User: What surface does this minibinder cover on its target, the putative phosphatase YieH from Aquitalea?
Target sequence: MFKIKAVIFDCDGTLVDSESLSARLIGRILQQHGHALDEASILQYFRGRPYARFLDDIKQHFPQLDGELFSRQFREQSLPLLASELDTMPGAHDLLAALQLPRCIASNGPRQKIETSLHSTGLKPYFGDAIISAYEVNAWKPDPALIQHALRLLDAAPGDCLLVEDSASGIAAGLAAGVAVAGVHLDAASAAQFAGQIAIFPGLPELAAALGLSLPHRH
Starting binder: MREVFRKFLKFIGFEVSDELYDLLEEYVENHADDEVRENVADGNLTSEDFKKAFKYVLKKYKDLSPEAKEEVEEINDFYQMFGGFDFFAQAV

Predicted starting complex, target first:
Amino acid sequence: MFKIKAVIFDCDGTLVDSESLSARLIGRILQQHGHALDEASILQYFRGRPYARFLDDIKQHFPQLDGELFSRQFREQSLPLLASELDTMPGAHDLLAALQLPRCIASNGPRQKIETSLHSTGLKPYFGDAIISAYEVNAWKPDPALIQHALRLLDAAPGDCLLVEDSASGIAAGLAAGVAVAGVHLDAASAAQFAGQIAIFPGLPELAAALGLSLPHRH
Amino acid sequence: MREVFRKFLKFIGFEVSDELYDLLEEYVENHADDEVRENVADGNLTSEDFKKAFKYVLKKYKDLSPEAKEEVEEINDFYQMFGGFDFFAQAV
Repeated sequence: MFKIKAVIFDCDGTLVDSESLSARLIGRILQQHGHALDEASILQYFRGRPYARFLDDIKQHFPQLDGELFSRQFREQSLPLLASELDTMPGAHDLLAALQLPRCIASNGPRQKIETSLHSTGLKPYFGDAIISAYEVNAWKPDPALIQHALRLLDAAPGDCLLVEDSASGIAAGLAAGVAVAGVHLDAASAAQFAGQIAIFPGLPELAAALGLSLPHRH
Repeated sequence: MREVFRKFLKFIGFEVSDELYDLLEEYVENHADDEVRENVADGNLTSEDFKKAFKYVLKKYKDLSPEAKEEVEEINDFYQMFGGFDFFAQAV
């Protein structure tokens, strides 16, 4: 029967919890501007929303907010925060430690950000140099070309590979490349959009179980 | 037309090179749909209009100067780090 021979992983939202980190930073900056809004509320408000709505909502919710200052503060504080406070998505270490297949990262982010994220979360050793940034290949998801580069890196046919993704654009890239896709951490809209086209899991522990991986039990 | 983009970029905390403005203007002049053209002409650039224009700039990334490459990376990183936004996912 079909056997997966290689796995392609997205990074942000798939292996590392960049949304919670972003929400935390937003909350800290808002507090510096005199506005109290907790991380859970920020996540509920911003999670899964198109970027176009973010800018409009900032202007509507906080009309006295210095928007240029807020944006600069967010941008300036993001990379140090990524280096110091980024967490994995639940089960990432356990899944990658148990996985016996070749694997790589395929991400729309620049290499420096990918490397920082993998380093700060301790995931770098599971991937080594097997990292592909869209900036290096001049192809961004949902363009399948990024996934096609990952297949070449892994020396894998599309039918032998699994792509693990949390985003609509990444799922679309995988499907266009002819690769089976496991969706993890999907919002309701993405789950509905791709129902019947991909395998969907609540998170990485459920995916690991479906792959037949033996995970360490906490004691 | 450049001033419309400058206002938007300043709101999100960016000042960029003339090279990037040249590409954004090239997009509007040669590739933009009627909605984007109307909004730019009216001085009312939406976040969705910028997303479309920036996607064009990203496609040119390989050919950019080192300065413009850094500017593009910083803008794209801002979007991806903020709320897990996927720049391309909602464009369709």

Model: It covers a nonpolar patch formed by the target's Ile26, Phe46, Tyr51, Phe54 and Phe74, a neighbouring helical surface that includes Leu55, Ser71 and Arg75, and a second aromatic site at Tyr135 and Trp140. All the structures and binding changes discussed here are computed predictions, with no measurement behind them. Each variant is made from, and compared with, the best design so far, called the incumbent.

User: What happens with L58K and V72M in the binder?

Model: Leu58 rests against target Trp140, and Val72 grazes target Tyr135. Predicted binding is weaker, so the starting design remains the incumbent. The variant cannot be placed reliably on the target, leaving its contacts unknown. A charge in place of leucine may be costly, but the two edits cannot be separated.

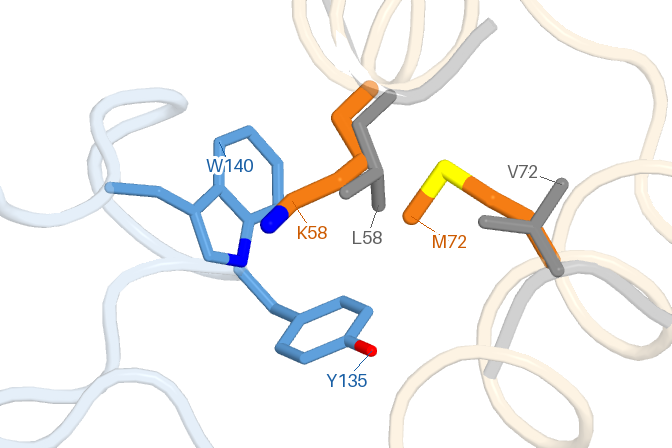
L58K and V72M beside target Tyr135 and Trp140, with old side chains gray, new ones orange and target residues blue. In every panel, a dashed line is a polar contact in that particular model; the text goes by what most predictions agree on, which may be fewer bonds.

User: How about Q80H with F82P?

Model: Gln80 lies against target Asn108, while Phe82, in the loop after helix 5, contacts target Ile26, Phe46, Phe54 and Phe74. Predicted affinity falls, and neither edit is kept. No dependable bound structure emerges. Proline could shrink the nonpolar contact and distort the loop, though the histidine may also contribute.

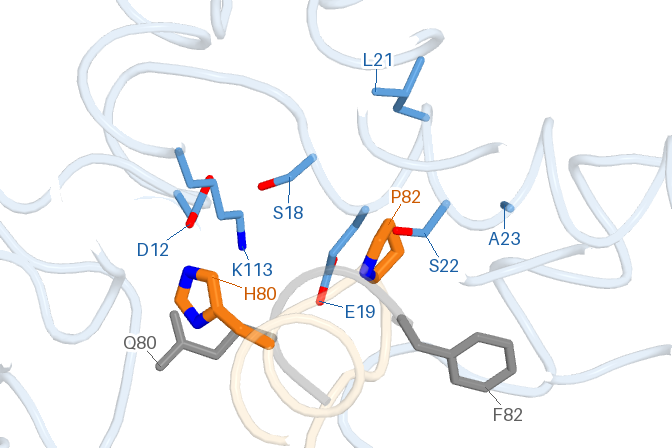
Q80H and F82P, overlaid on the incumbent's pose, near target Asp12, Ser22 and Lys113.

User: And F11Y with D77M?

Model: Phe11 in helix 1 touches target Leu55 and Gly67, and its backbone hydrogen-bonds to Ser71. Asp77 in helix 5 meets target Lys113. The modelled interaction gets stronger, making this the incumbent. Tyr11 keeps Leu55 and Ser71, reaches target Lys59 and hydrogen-bonds to target Asp56, while Met77 settles on target Pro110. Binder Ile12 and Tyr79 also pick up target Ala52 and Pro50, respectively. Both the new hydroxyl and the extra nonpolar packing plausibly help.

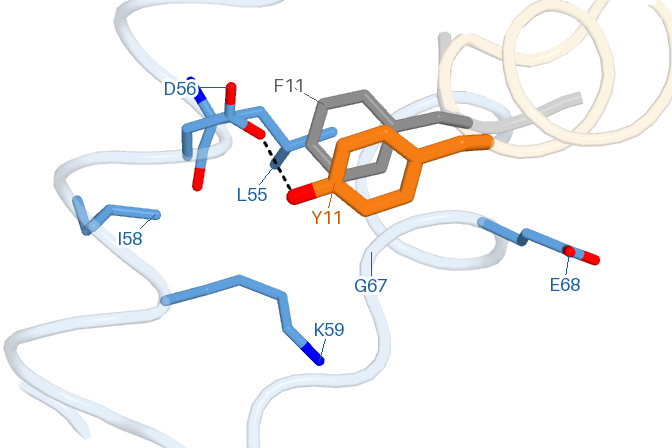
F11Y among target Leu55, Asp56, Lys59 and Gly67.

User: What do F82V and F85Y do?

Model: In the incumbent, Phe82 contacts target Ile26, Tyr51, Phe54 and Phe74, and its loop neighbour Phe85 lies along target Gly48, Arg49 and Pro50. Predicted affinity rises, and both edits carry forward. Val82 trades Ile26 for target Phe46 and keeps the rest, while Tyr85 stays on Arg49 and Pro50. A compact nonpolar side chain apparently suffices for this patch, although either edit could supply the gain.

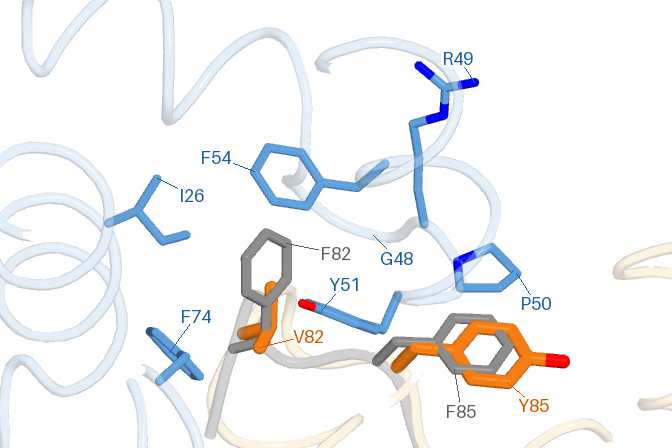
F82V and F85Y with target Ile26, Arg49, Pro50, Tyr51, Phe54 and Phe74.

User: What about F14I and E73D?

Model: Phe14, in the loop after helix 1, leans on target Arg75, and Glu73 in helix 5 on target Tyr135. Predicted binding is much weaker, so the incumbent stands. Asp73 still meets Tyr135, but Ile14 hardly reaches Arg75, and binder Phe8 and Ile12 come away from target Ala52. Losing an aromatic face against arginine may loosen this whole region, though the shorter acid could share the blame.

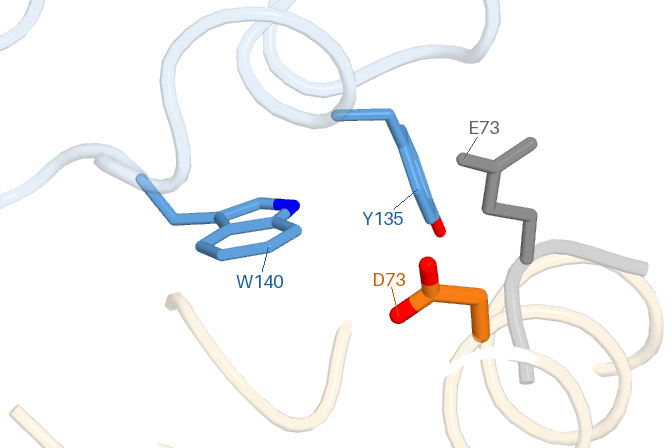
E73D beside target Tyr135 and Trp140.

User: How does Y11Q with K62H fare?

Model: Tyr11 touches target Leu55, Lys59 and Gly67 and bonds to Asp56, while Lys62 in helix 4 rests on target Asn138. The pair is expected to reduce affinity and is dropped. His62 preserves the Asn138 contact, whereas Gln11 retains only the backbone bond to target Ser71. That points to the missing ring and hydroxyl as the likelier cause.

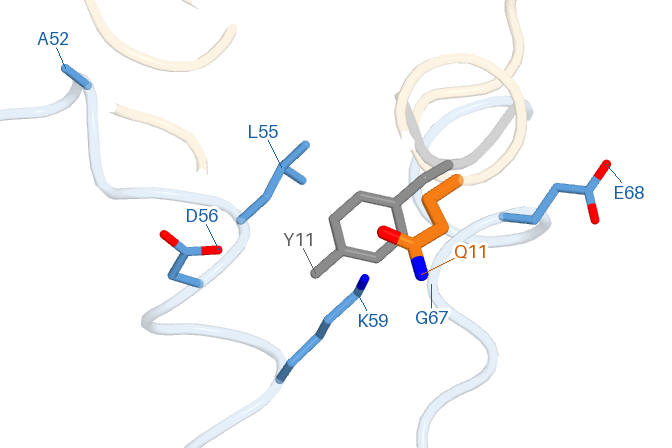
Y11Q near target Leu55, Asp56, Lys59 and Gly67.

User: And Y61M with Y85T?

Model: Tyr61 in helix 4 sits against target Tyr135 and Trp140, and Tyr85 against target Arg49 and Pro50. Predicted affinity falls sharply, leaving the incumbent in place. The variant's placement is too uncertain for contacts to explain this. Removing broad rings from two separate sites may simply cost too much packing.

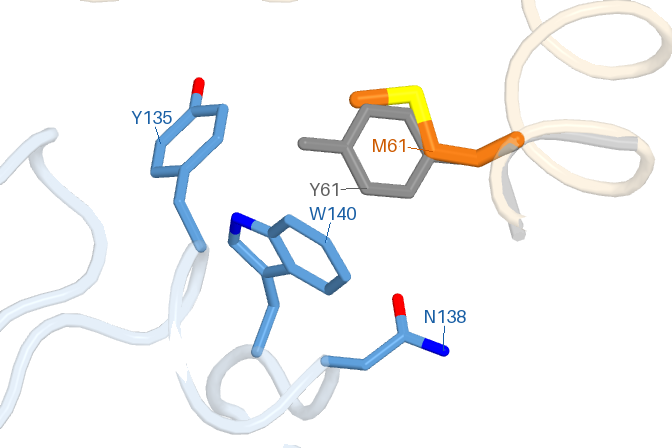
Y61M, overlaid on the incumbent's pose, with target Tyr135, Asn138 and Trp140.

User: What comes of F78I and Y79M?

Model: Both are in helix 5, where Phe78 contacts target Tyr51, Phe74 and Arg75, and Tyr79 covers target Pro50 and Tyr51. The modelled interaction gets weaker, and the edits are discarded. Ile78 loses Tyr51, Met79 loses Pro50, and binder Val82 leaves target Phe46. Short, branched isoleucine may lack the necessary reach, and methionine may cover proline less well than a ring does.

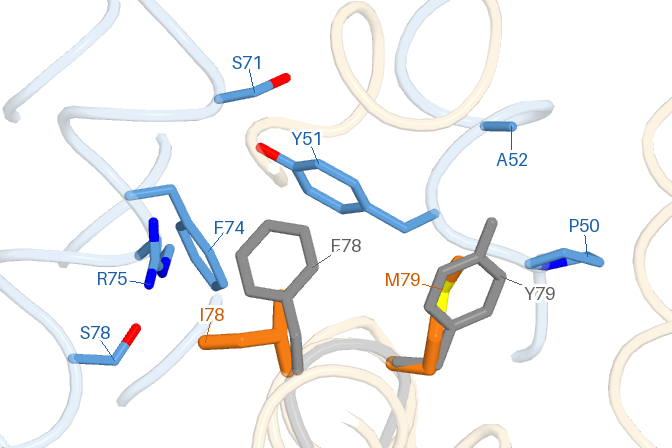
F78I and Y79M with target Pro50, Tyr51, Phe74 and Arg75.

User: What about Y11R with S47D?

Model: Tyr11 combines ring packing with its bond to target Asp56, while Ser47 in helix 4 only brushes target Pro50, Ala52 and Arg53. This variant is predicted to weaken binding, so the incumbent stays. Arg11 forms a salt bridge with Asp56 and touches Ala52, but gives up target Leu55, Lys59, Gly67 and Ser71. Asp47 rests on Pro50. The charge pair seemingly cannot replace what tyrosine provides, though Asp47 may have its own cost.

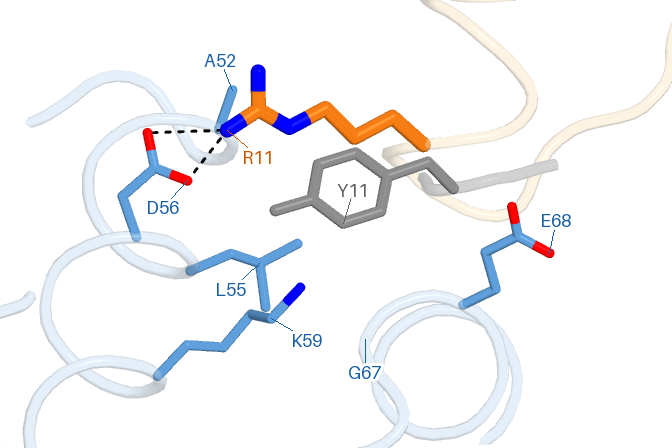
Y11R among target Ala52, Leu55, Asp56 and Lys59.

User: How do K51I and E73Q compare?

Model: Binder Lys51, in helix 4, has no consistent partner, and Glu73 lies on target Tyr135. Predicted binding is stronger, and this variant becomes the incumbent. Ile51 now packs against target Pro50, while Gln73 keeps Tyr135. The added nonpolar contact is a plausible reason, but removing the charge at position 73 could matter too.

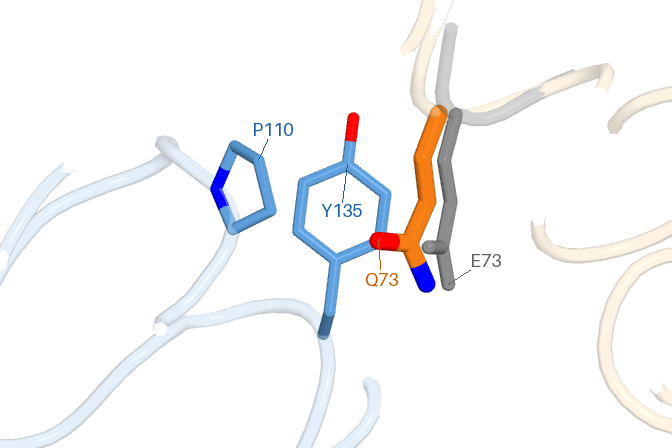
E73Q beside target Pro110 and Tyr135.

User: And F8W with F88V?

Model: Phe8 in helix 1 touches target Ala52, and Phe88 in helix 6 spans target Tyr135 and Trp140. The modelled interaction gets far weaker, so neither edit survives. Trp8 finds no lasting contact, and Val88 holds only Trp140. Tryptophan may fit poorly and valine may be too small to span both rings. New contacts elsewhere, including binder Leu58 on Trp140, apparently do not compensate.

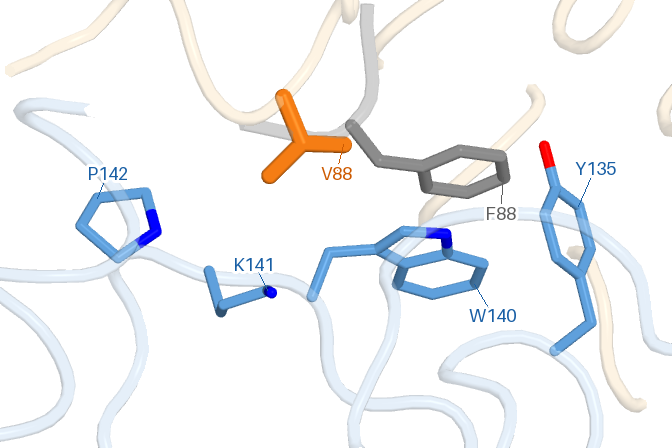
F88V with target Tyr135, Trp140, Lys141 and Pro142.

User: What does F78M do alone?

Model: Phe78 sits against target Tyr51, Phe74 and Arg75. The edit is expected to enhance affinity and joins the incumbent. Met78 keeps those partners and adds target Ser71, while binder Val82 gains target Ile26. Here the credit belongs to a single edit. A long, flexible side chain probably fits this space better than a rigid ring, while still reaching Tyr51, which isoleucine does not.

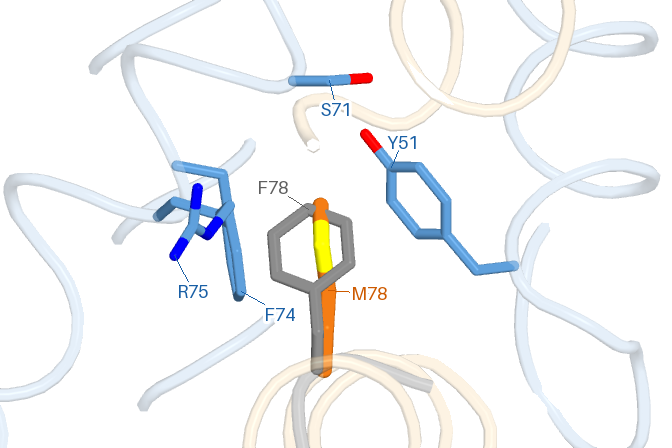
F78M among target Tyr51, Ser71, Phe74 and Arg75.

User: What do Y11R and S47D do on this incumbent?

Model: Tyr11 has the same partners as before, and Ser47 now rests on target Arg53. Predicted affinity falls steeply, and the pair is rejected again. Arg11 has only its salt bridge to target Asp56. Asp47 touches target Ala52 and pairs with Arg53, but also sits close to the negative Asp56. Lost tyrosine packing and repulsion between the acids probably outweigh the salt bridges.

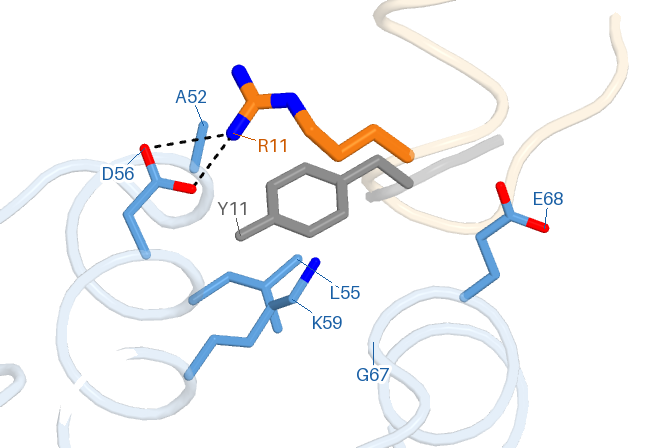
Y11R near target Leu55, Asp56, Lys59 and Gly67.

User: How about Y11A with Y79H?

Model: Tyr11 engages target Leu55, Asp56, Lys59, Gly67 and Ser71, and Tyr79 lies over target Pro50 and Tyr51. The edits are predicted to weaken binding greatly, so the incumbent holds. His79 keeps its partners and adds a hydrogen bond to the Tyr51 backbone, whereas Ala11 makes only glancing contact. Stripping away the side chain at position 11 is therefore the likelier cause.

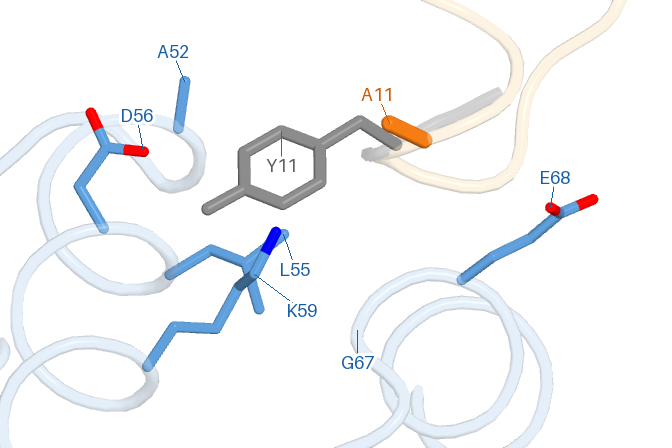
Y11A with target Leu55, Asp56, Lys59, Gly67 and Glu68.

User: And A68G with Q80K?

Model: In helix 5, Ala68 makes no regular contact, and Gln80 skims target Asn108, Gly109 and Pro110. Predicted binding is essentially unchanged, and the incumbent is retained. Gly68 still has no partner, while Lys80 forms a salt bridge with target Asp12. The cost of shedding water from those charges, or of putting glycine in a helix, may cancel any benefit.

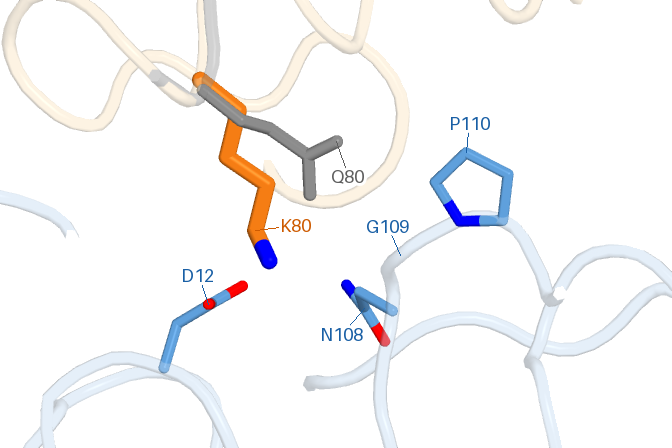
Q80K near target Asp12, Asn108, Gly109 and Pro110.

User: What happens with S47D and F88N?

Model: Ser47 contacts target Arg53, and Phe88 bridges target Tyr135 and Trp140. Predicted affinity falls, and neither edit is adopted. Asp47 shifts to target Ala52, and Asn88 touches only Trp140. As with valine, a smaller residue at position 88 loses Tyr135, which may explain the decline, although every variant containing S47D also fares worse.

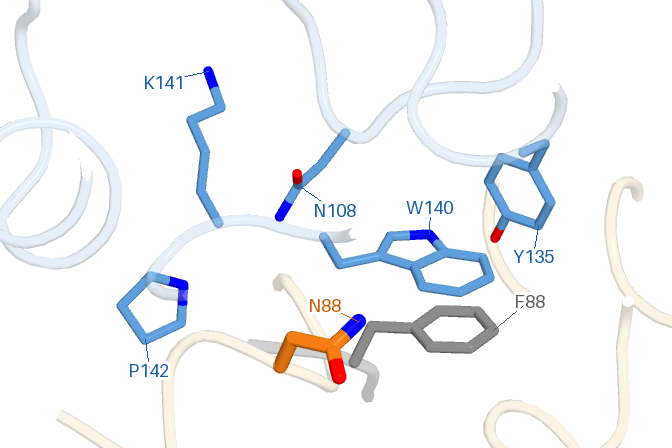
F88N beside target Asn108, Tyr135 and Trp140.

User: Which design comes out best, and what does this target want from a binder?

Model: The best carries F11Y, K51I, E73Q, D77M, F78M, F82V and F85Y. Its predicted binding is much stronger than the starting design's, and its interface is modelled with confidence.
Final binder: MREVFRKFLKYIGFEVSDELYDLLEEYVENHADDEVRENVADGNLTSEDFIKAFKYVLKKYKDLSPEAKEEVQEINMMYQMVGGYDFFAQAV

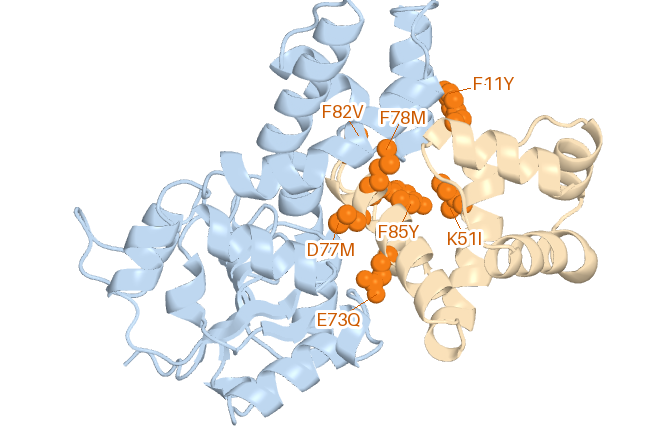
The whole final complex, with the target pale blue, the binder pale orange and side chains that differ from the start as orange spheres.

The predictions favor well-fitted nonpolar side chains against target Tyr51 and Phe74: flexible methionine at binder position 78 and compact valine at 82. Nearby, binder Ile51, Tyr79 and Tyr85 cover target Pro50, and binder Met77 now lies against target Leu79 and Lys113. Only Met78 is supported by an isolated edit, so the other preferences are inferred from pairs.

Around that centre, they favor aromatic rings. Binder Tyr11 both packs against target Leu55 and hydrogen-bonds to Asp56. Binder Phe14 leans on target Arg75, which also forms a salt bridge with binder Glu74. Binder Tyr61 and Phe88 each span target Tyr135 and Trp140, with the binder's neutral Gln73 alongside.

They argue against replacing those rings with smaller or charged side chains, and suggest caution with isoleucine at binder position 78, proline at 82, tryptophan at 8, lysine at 58 and aspartate at 47. No variant that adds a salt bridge improves predicted binding, so preserving the packing looks like the better priority.